We start with an antibody Fv, modelled against a helix and neighboring loops of a Streptomyces septum formation family protein.

Here is the target: MFALFLGAPGTGQAFAAADTDDIEVGDCFNTGAEIKAEAPAPLSVDIVPCEEPHQSEVFAVVTLPGGPYPGETKVIATADEKCRGRELFDYIGADPELPDTMRGYYYYPRPDNWADGDREISCFLADSAGPSTGSVRAATS

And here is the starting design: VH: QVQLVQSGGGVVQPGRSLKLSCLASGYNSDKYSINWVKQRPGRGLEWIGRINLRSDETHYNQDFKDRFTISRDKSKNTLYLQMNSLRPEDTAVYYCARSAWIFLSDWGQGTLVTVSS VL: DIQMTQSPSTLSASVGDRVTITCKASENIYWVLSWYQQKPGKAPKLLIYGAYKLVTGVPSRFSGSGSGTDFTLTISSLQPDDFATYYCGQYYDFRFTFGQGTKVEVK

Co-folded model of the target and the binder:
């Protein structure tokens, strides 16, 4: 099993807002609970400045096509492909000083989230050893 | 800058033991692991295992787990590779190397071990 | 366990040549592959991580490509400093597994 990237099942909306699209690449957030693959996705996340202590930093957001729910197996497969893809390396740049406890995770829509309009997979990094400060995003220079 | 300075190698007879040292300096975080890597003469690289500097957890390549032990002395910033029941095929250069995230970013200079009767 | 196979084992080249080295994983490792350079009597040196991300200070004539199981290291115009042995290494399963190496030597 690839422990560097783990999926978390969604049990309601990851964000309470109708604008689930408000989570963006580069956002840092906290949930009030430990980030774990087996845990249900939280109802909402607390977006904070990346300079403040945070559990997680978003490196990719993938919007699934509209229409019927594709099925949980297909949604997870899409999340795996995208969150383990090149987007991470485009985000962190050439010289990451990341801890070896840094893990990848994603939130994805379940059927009830889909019925409420959620179409987004959010890929994020979280240090399993505790909160981070500062962003790991590559400088634009 | 990270520096890994190795010592403790030499010539030993088969069946004997040897303890290699890796003095680590120049990093201000315990977010890394120190790995040991074997390179036989004219051969490729083979990962032995690592110790996480935050948790002291060790992880091993199964081929080495029964004879080799990784440990450290925090007060000396020194990592050790204890090699037991040495065999002629253990003749190699042994590297310590720091892993950051998913790669081996910094390497020691290597220590030659020769197992010969 | 994941196995890494490099080719060729030895490559003779001249300064200015375009050099291509390949590495194949026995199973999908996505992008979790790095390239290392080793000169005689020296420790390996990291060149590329994440299949294609060039480490700061490594010359831009080095590049990496590929994903999944098939990966390539390219030197666009070989320089005298580039004669060395090159290794690929994967970390997808939280173990380092290396290819057997490719020696790039003077023709």
């Amino acid at each position: 099993m690839f422990a560097l990237f783990l999926g978390a099942p969604g049990t309601g909306q990851a964000f309470a807002a109708a604008d689930t699209d408000d989570i963006e690449v580069g956002d840092c957030f906290n949930t009030g609970a430990e980030i774990k693959a087996e845990a249900p996705a939280p109802l909402s996340v607390d977006i904070v400045p990346c300079e403040e202590p945070h559990q997680s930093e978003v490196f990719a957001v993938v919007t699934l096509p509209g229409g019927p729910y594709p099925g949980e197996t297909k949604v997870i497969a899409t999340a795996d492909e995208k969150c383990r893809g090149r987007e991470l390396f485009d985000y962190i740049g050439a010289d990451p000083e990341l801890p070896d406890t840094m893990r990848g995770y994603y939130y994805y829509p379940r059927p009830d989230n889909w019925a409420d309009g959620d179409r987004e997979i959010s890929c994020f990094l979280a240090d399993s050893a505790g909160p981070s400060t500062g962003s790991v995003r590559a400088a634009t220079s | 800058q990270v520096q890994l300075v190795q010592s403790g190698g030499g010539v030993v007879q088969p069946g004997r033991s040897l303890k290699l040292s890796c003095l680590a300096s120049g990093y201000n975080s315990d977010k890394y692991s120190i790995n040991w890597v074997k390179q036989r003469p004219g051969r490729g690289l083979e990962w032995i295992g690592r110790i996480n500097l935050r948790s002291d957890e060790t992880h091993y390549n199964q081929d080495f787990k029964d004879r080799f032990t990784i440990s450290r002395d925090k007060s000396k910033n020194t990592l050790y590779l204890q090699m037991n029941s040495l065999r002629p095929e253990d003749t190699a250069v042994y590297y310590c190397a720091r892993s950051a995230w998913i790669f081996l970013s910094d390497w020691g200079q290597g220590t030659l071990v020769t197992v010969s009767s | 366990d994941i196995q890494m196979t490099q080719s060729p084992s030895t490559l003779s080249a001249s300064v200015g040549d375009r050099v291509t080295i390949t590495c194949k994983a026995s199973e999908n490792i996505y992008w979790v592959l790095s390239w290392y350079q080793q000169k005689p009597g020296k420790a390996p040196k990291l060149l590329i991580y994440g299949a294609y991300k060039l480490v700061t200070g490594v010359p831009s004539r080095f590049s990496g490509s590929g994903s999944g199981t098939d990966f390539t290291l390219t030197i666009s115009s070989l320089q005298p400093d580039d004669f060395a042995t090159y290794y690929c290494g994967q970390y997808y399963d939280f173990r380092f597994t290396f290819g057997q190496g490719t020696k790039v030597e003077v023709k």

The structures are computed, and each change's effect is inferred from the predicted interface rather than measured. Numbering runs sequentially along each chain. I'll call antibody residues heavy or light; all others are the target's.

Heavy Trp101 lies on a hydrophobic patch of Leu88, Phe89, Ile92, Pro96 and Leu98. Light Trp31, Tyr49 and Tyr52 gather around the target's Phe89, while heavy Arg98 pairs with Glu97. Each mutant is built from and compared with the best design so far, the parent.

## Heavy 33, light 52

We change heavy serine 33 to arginine and light tyrosine 52 to valine, and get a far poorer predicted binder. The serine hydrogen-bonds to Asp100, and the tyrosine rests on Arg86 and Phe89. The mutant can't be placed reliably, so we have no new contacts to explain it.

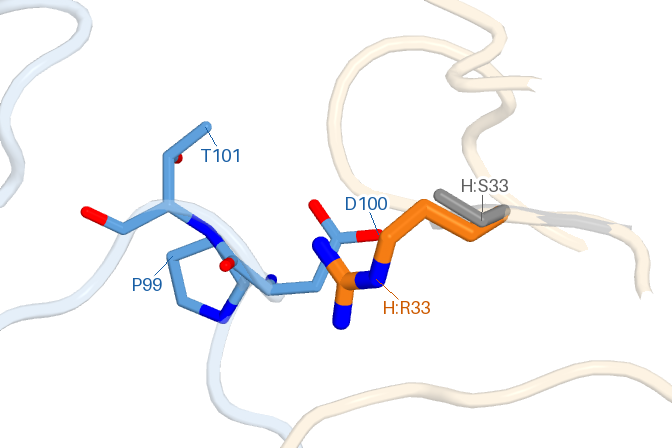
Heavy serine 33 to arginine is overlaid on the parent's pose near Asp100, with the old side chain gray, the new orange and target residues blue. Each close-up shows one of several predicted models, with close polar atoms joined by dashes; the text follows the consensus of the predictions, so the two can differ.

## Heavy 101, light 55

Now take heavy tryptophan 101 to phenylalanine and light valine 55 to lysine. This mutant outperforms in silico and becomes the parent. The smaller ring keeps Ile92 and Leu98, including the backbone hydrogen bond to Leu98. Where valine only grazes Asp95, lysine forms a salt bridge, a plausible source of the gain, though neither replacement is tested alone.

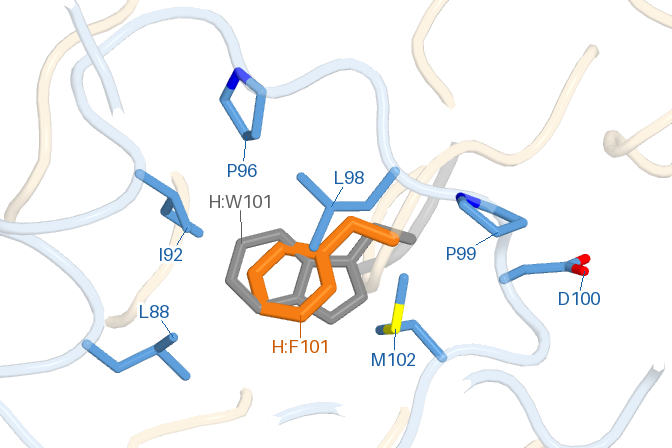
Heavy tryptophan 101 to phenylalanine is shown beside Ile92 and Leu98.

## Heavy 31 and 103

Heavy lysine 31 to alanine with heavy phenylalanine 103 to tyrosine leaves predicted binding about the same. Alanine still touches Pro99, and tyrosine hydrogen-bonds to the Pro96 backbone. Light Y49's neighborhood shifts too, trading one backbone bond for another. We keep the parent, as with every tie.

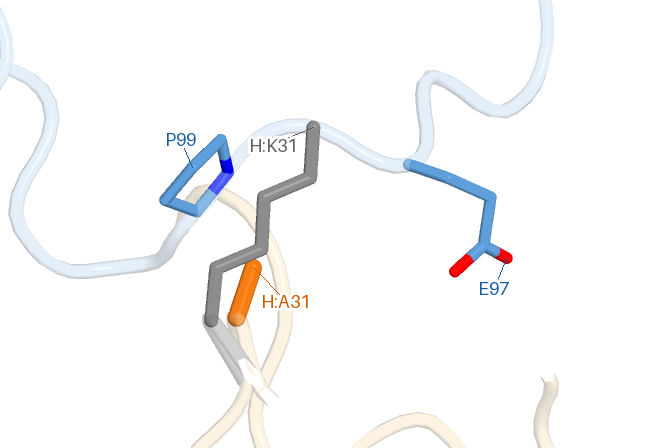
Heavy lysine 31 to alanine appears with Glu97 and Pro99.

## Heavy 31, light 50

Changing heavy lysine 31 to arginine and light glycine 50 to leucine is expected to hurt. Arginine adds a salt bridge to Asp127 and leucine presses on Phe89, but heavy Tyr32 loses Glu97 and Pro99. Perhaps bulk in glycine's place shifts the fit. The parent stays.

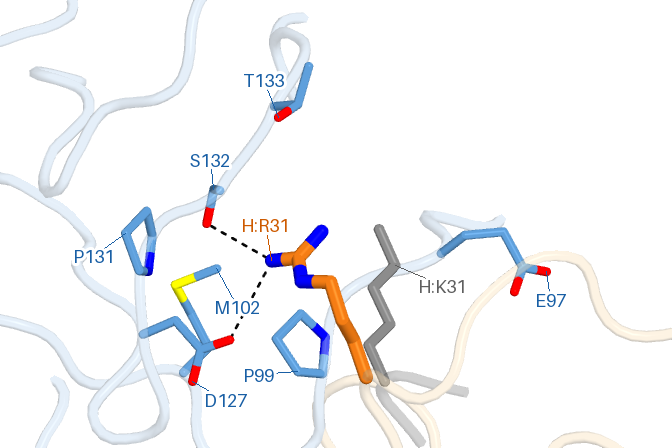
Heavy lysine 31 to arginine is drawn with Pro99, Asp127 and Ser132.

## Heavy 101, light 92

With heavy phenylalanine 101 to aspartate and light tyrosine 92 to methionine, the mutant is predicted to bind far worse. No dependable structure emerges. The tyrosine only brushes Arg84 in the parent, so I suspect the cost of burying a charge against Ile92 and Leu98.

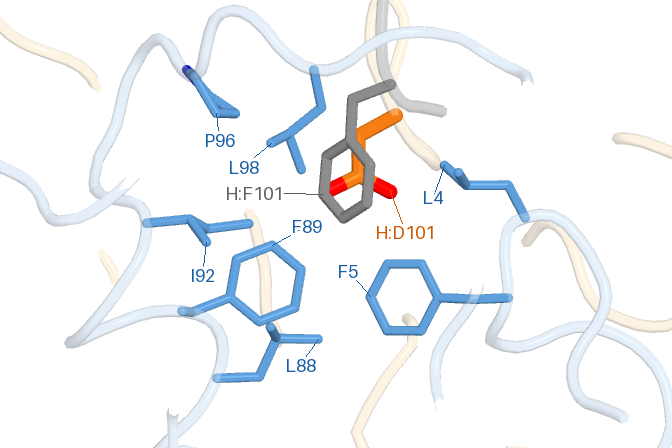
Heavy phenylalanine 101 to aspartate appears with Phe89, Ile92 and Leu98.

## Heavy 33, light 31

Next come heavy serine 33 to lysine and light tryptophan 31 to serine. The predicted effect is negative. Lysine makes a salt bridge to Asp100, but heavy Ser99 and light Tyr91 lose contacts with that residue. The new serine also scarcely reaches Arg84 and Phe89, which tryptophan covers. Either loss could outweigh the charge pair.

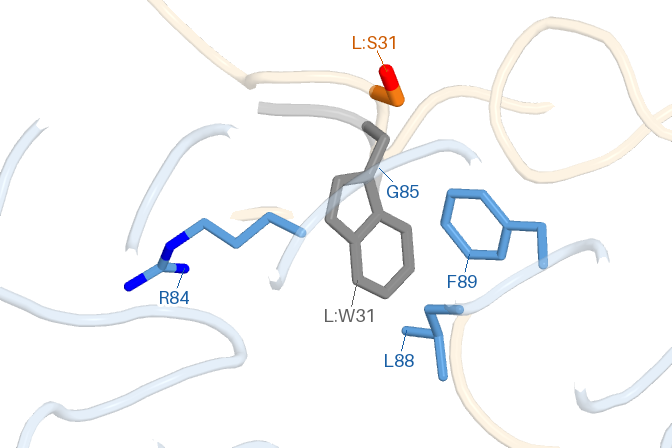
Light tryptophan 31 to serine is shown near Arg84 and Phe89.

## Heavy 101, light 53

Heavy phenylalanine 101 to serine and light lysine 53 to glutamine together make little predicted difference. Serine gives up Ile92 but keeps the backbone bond to Leu98. Glutamine trades contact with Ala94 for a bond to the Phe89 backbone. So the ring seems dispensable, at least in this pairing.

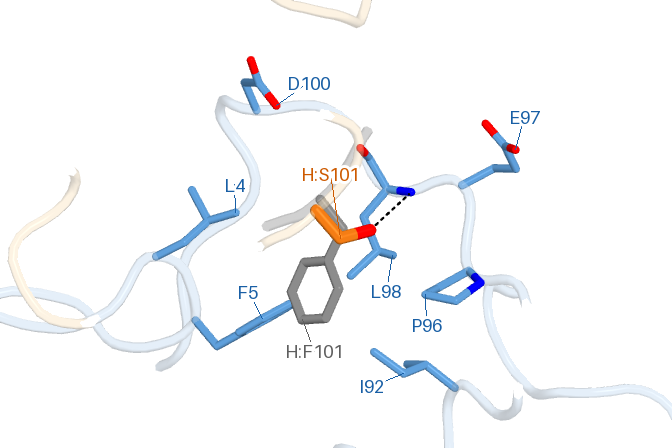
Heavy phenylalanine 101 to serine is drawn beside Ile92 and Leu98.

## Light 32 and 94

We try light valine 32 to phenylalanine and light phenylalanine 94 to glutamate. This is a better predicted binder, and we carry both forward. Valine has no lasting contact, whereas the new ring reaches Phe5, Arg84 and Phe89. Glutamate turns simple contact with Arg103 into a salt bridge. Both may contribute.

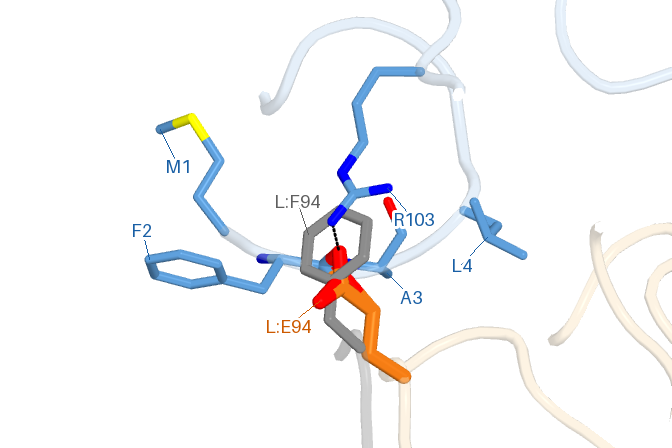
Light phenylalanine 94 to glutamate appears with Leu4 and Arg103.

## Light 32 and 91

Light phenylalanine 32 to tyrosine with light tyrosine 91 to arginine roughly matches the parent in silico. The more polar ring keeps Arg84 but loses Phe5 and Phe89, and light 91 hardly meets Asp100 either way. The contacts don't explain why those losses are tolerated.

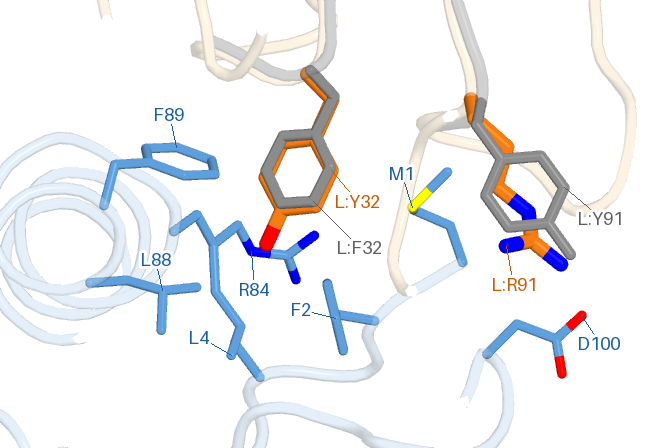
Light phenylalanine 32 to tyrosine and light tyrosine 91 to arginine are shown with Arg84, Phe89 and Asp100.

## Heavy 33 and light 52 again

For heavy serine 33 to glycine and light tyrosine 52 to leucine, the predicted effect is about neutral. Glycine bonds to Asp100 through its backbone, which may make a side chain unnecessary. Leucine still leans on Arg86, though tyrosine's hydrogen bonds and Phe89 contact are gone.

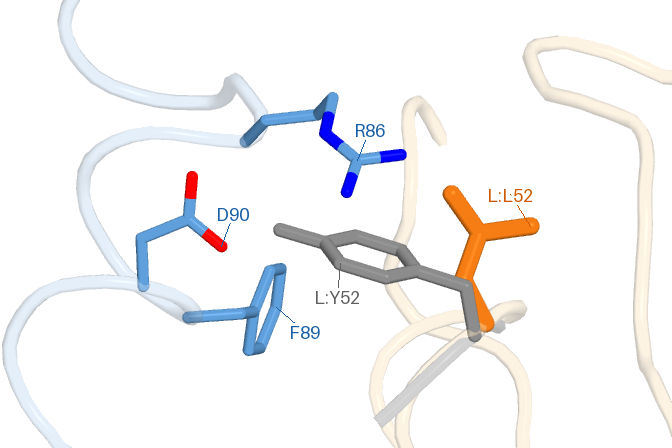
Light tyrosine 52 to leucine is drawn with Arg86, Phe89 and Asp90.

## Light 50 and 56

Now we change light glycine 50 to methionine and light threonine 56 to asparagine. The mutant underperforms badly in silico. Asparagine preserves the hydrogen bonds to Asp95. Methionine, however, settles on Phe89 and Ile92, and light Tyr49 loses exactly those partners. The likely trouble is that a long side chain displaces its neighbor.

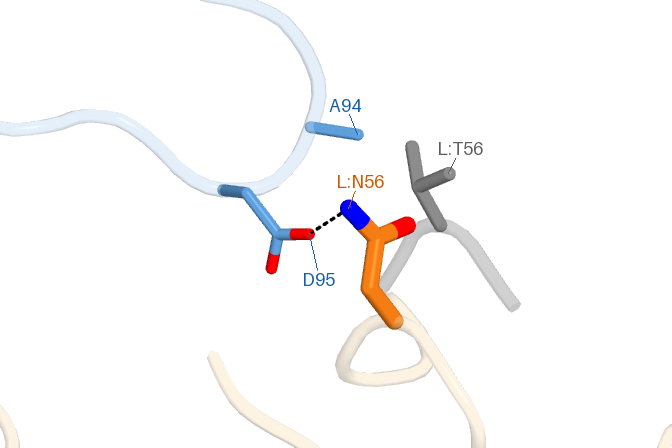
Light threonine 56 to asparagine appears beside Ala94 and Asp95.

## Heavy 99, light 52

Heavy serine 99 to leucine with light tyrosine 52 to phenylalanine is expected to neither help nor hurt. Both replacements give up hydrogen bonds but stay in contact, leucine with Asp100 and phenylalanine with Arg86, Phe89 and Asp90. Heavy Lys31 and heavy Asn52 gain bonds to Asp100, which may compensate.

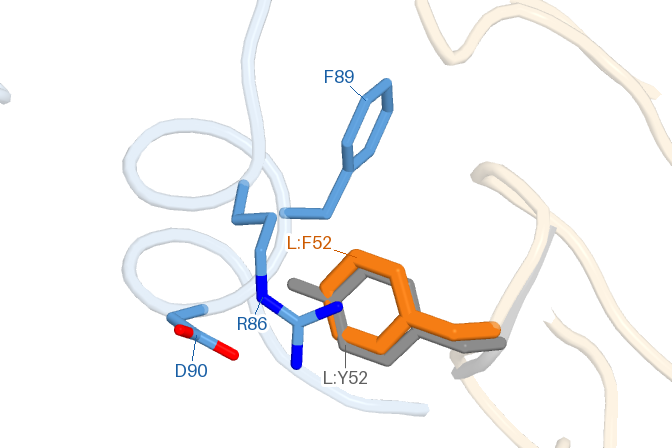
Light tyrosine 52 to phenylalanine is shown with Arg86, Phe89 and Asp90.

## Light 30 and 94

Take light tyrosine 30 to arginine and light glutamate 94 to serine, and we have a poorer predicted binder. Arginine stays against Arg84 and forms a salt bridge with Asp80. Serine gives up the Arg103 bridge and bonds to the Met1 backbone. That suggests the Arg103 pairing is worth more, though losing the tyrosine ring could also matter.

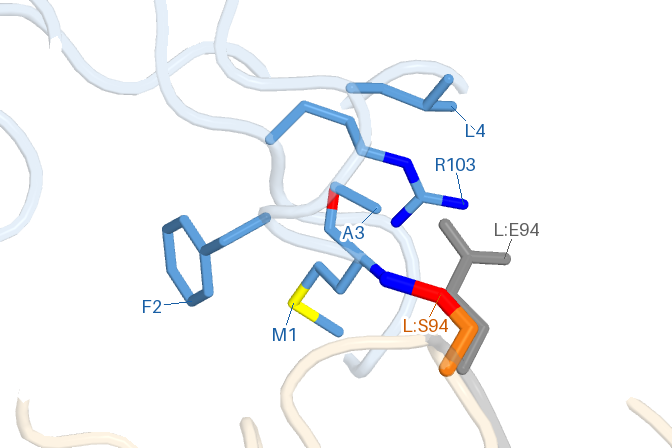
Light glutamate 94 to serine is drawn with Met1 and Arg103.

## Heavy 31, light 31

Heavy lysine 31 to arginine returns, now with light tryptophan 31 to tyrosine. The pair is expected to help, and becomes the parent. Arginine keeps Pro99, pairs with Asp127 and bonds to the backbones of Asp100 and Pro131. Tyrosine covers Gly85, Arg86 and Phe89, as tryptophan does. This points to the leucine at light 50 as the likelier problem in the earlier pairing.

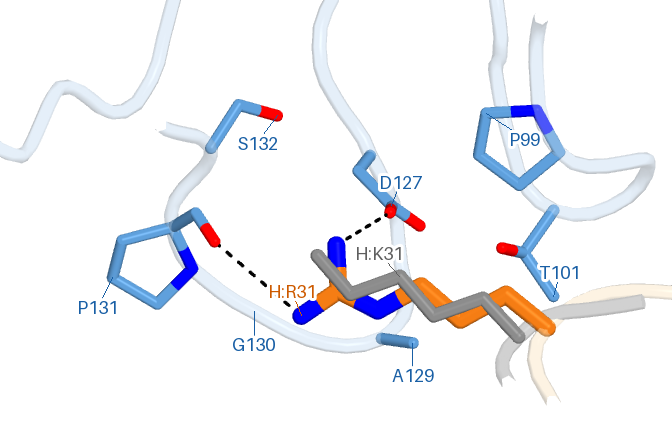
Heavy lysine 31 to arginine appears with Pro99, Asp127 and Pro131.

## Heavy 31 and 101

With heavy arginine 31 to lysine and heavy phenylalanine 101 to valine, predicted binding is essentially unchanged. Lysine loses Asp127, but heavy Arg54 takes over that salt bridge, perhaps cushioning the change. Valine touches Phe5 and Leu98, without the backbone bond. The parent stays.

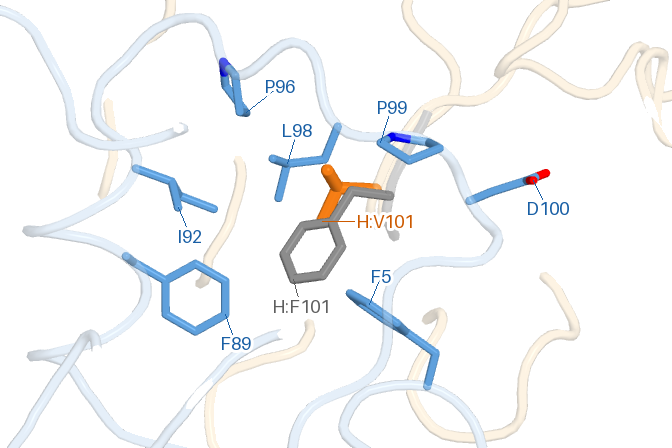
Heavy phenylalanine 101 to valine is shown with Phe5, Phe89 and Leu98.

## What the predictions favor

Our best design carries heavy Arg31 and Phe101 with light Tyr31, Phe32, Lys55 and Glu94, and is predicted to bind far better than the start.

Here is its sequence: VH: QVQLVQSGGGVVQPGRSLKLSCLASGYNSDRYSINWVKQRPGRGLEWIGRINLRSDETHYNQDFKDRFTISRDKSKNTLYLQMNSLRPEDTAVYYCARSAFIFLSDWGQGTLVTVSS VL: DIQMTQSPSTLSASVGDRVTITCKASENIYYFLSWYQQKPGKAPKLLIYGAYKLKTGVPSRFSGSGSGTDFTLTISSLQPDDFATYYCGQYYDERFTFGQGTKVEVK

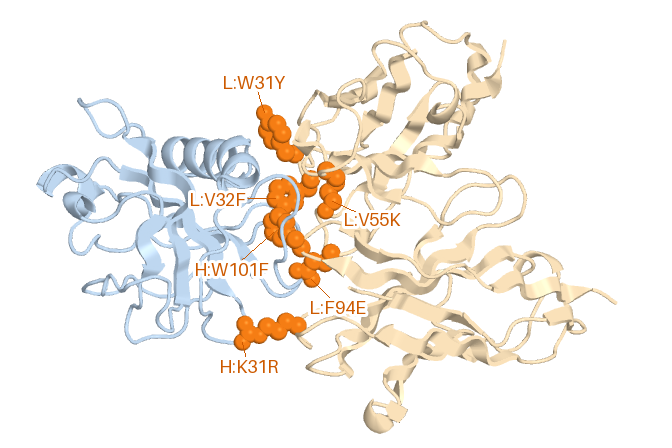
The final complex has the target in pale blue, the antibody in pale orange and side chains changed from the start as orange spheres.

So what does this target want? Our replacements come in pairs, so individual credit is tentative. The predictions favor aromatic rings at light 31, 32 and 49 around Phe89, and an uncharged residue at heavy 101 against Leu98, where size seems flexible. Around that core they favor complementary charges: light Lys55 for Asp95, light Glu94 for Arg103, heavy Arg98 for Glu97, and an arginine at heavy 31 or 54 for Asp127.

They also favor leaving room, with serine or glycine at heavy 33 and glycine at light 50. They argue against long side chains at those two positions, against shrinking light 31 to serine, and against putting a negative charge on the hydrophobic patch.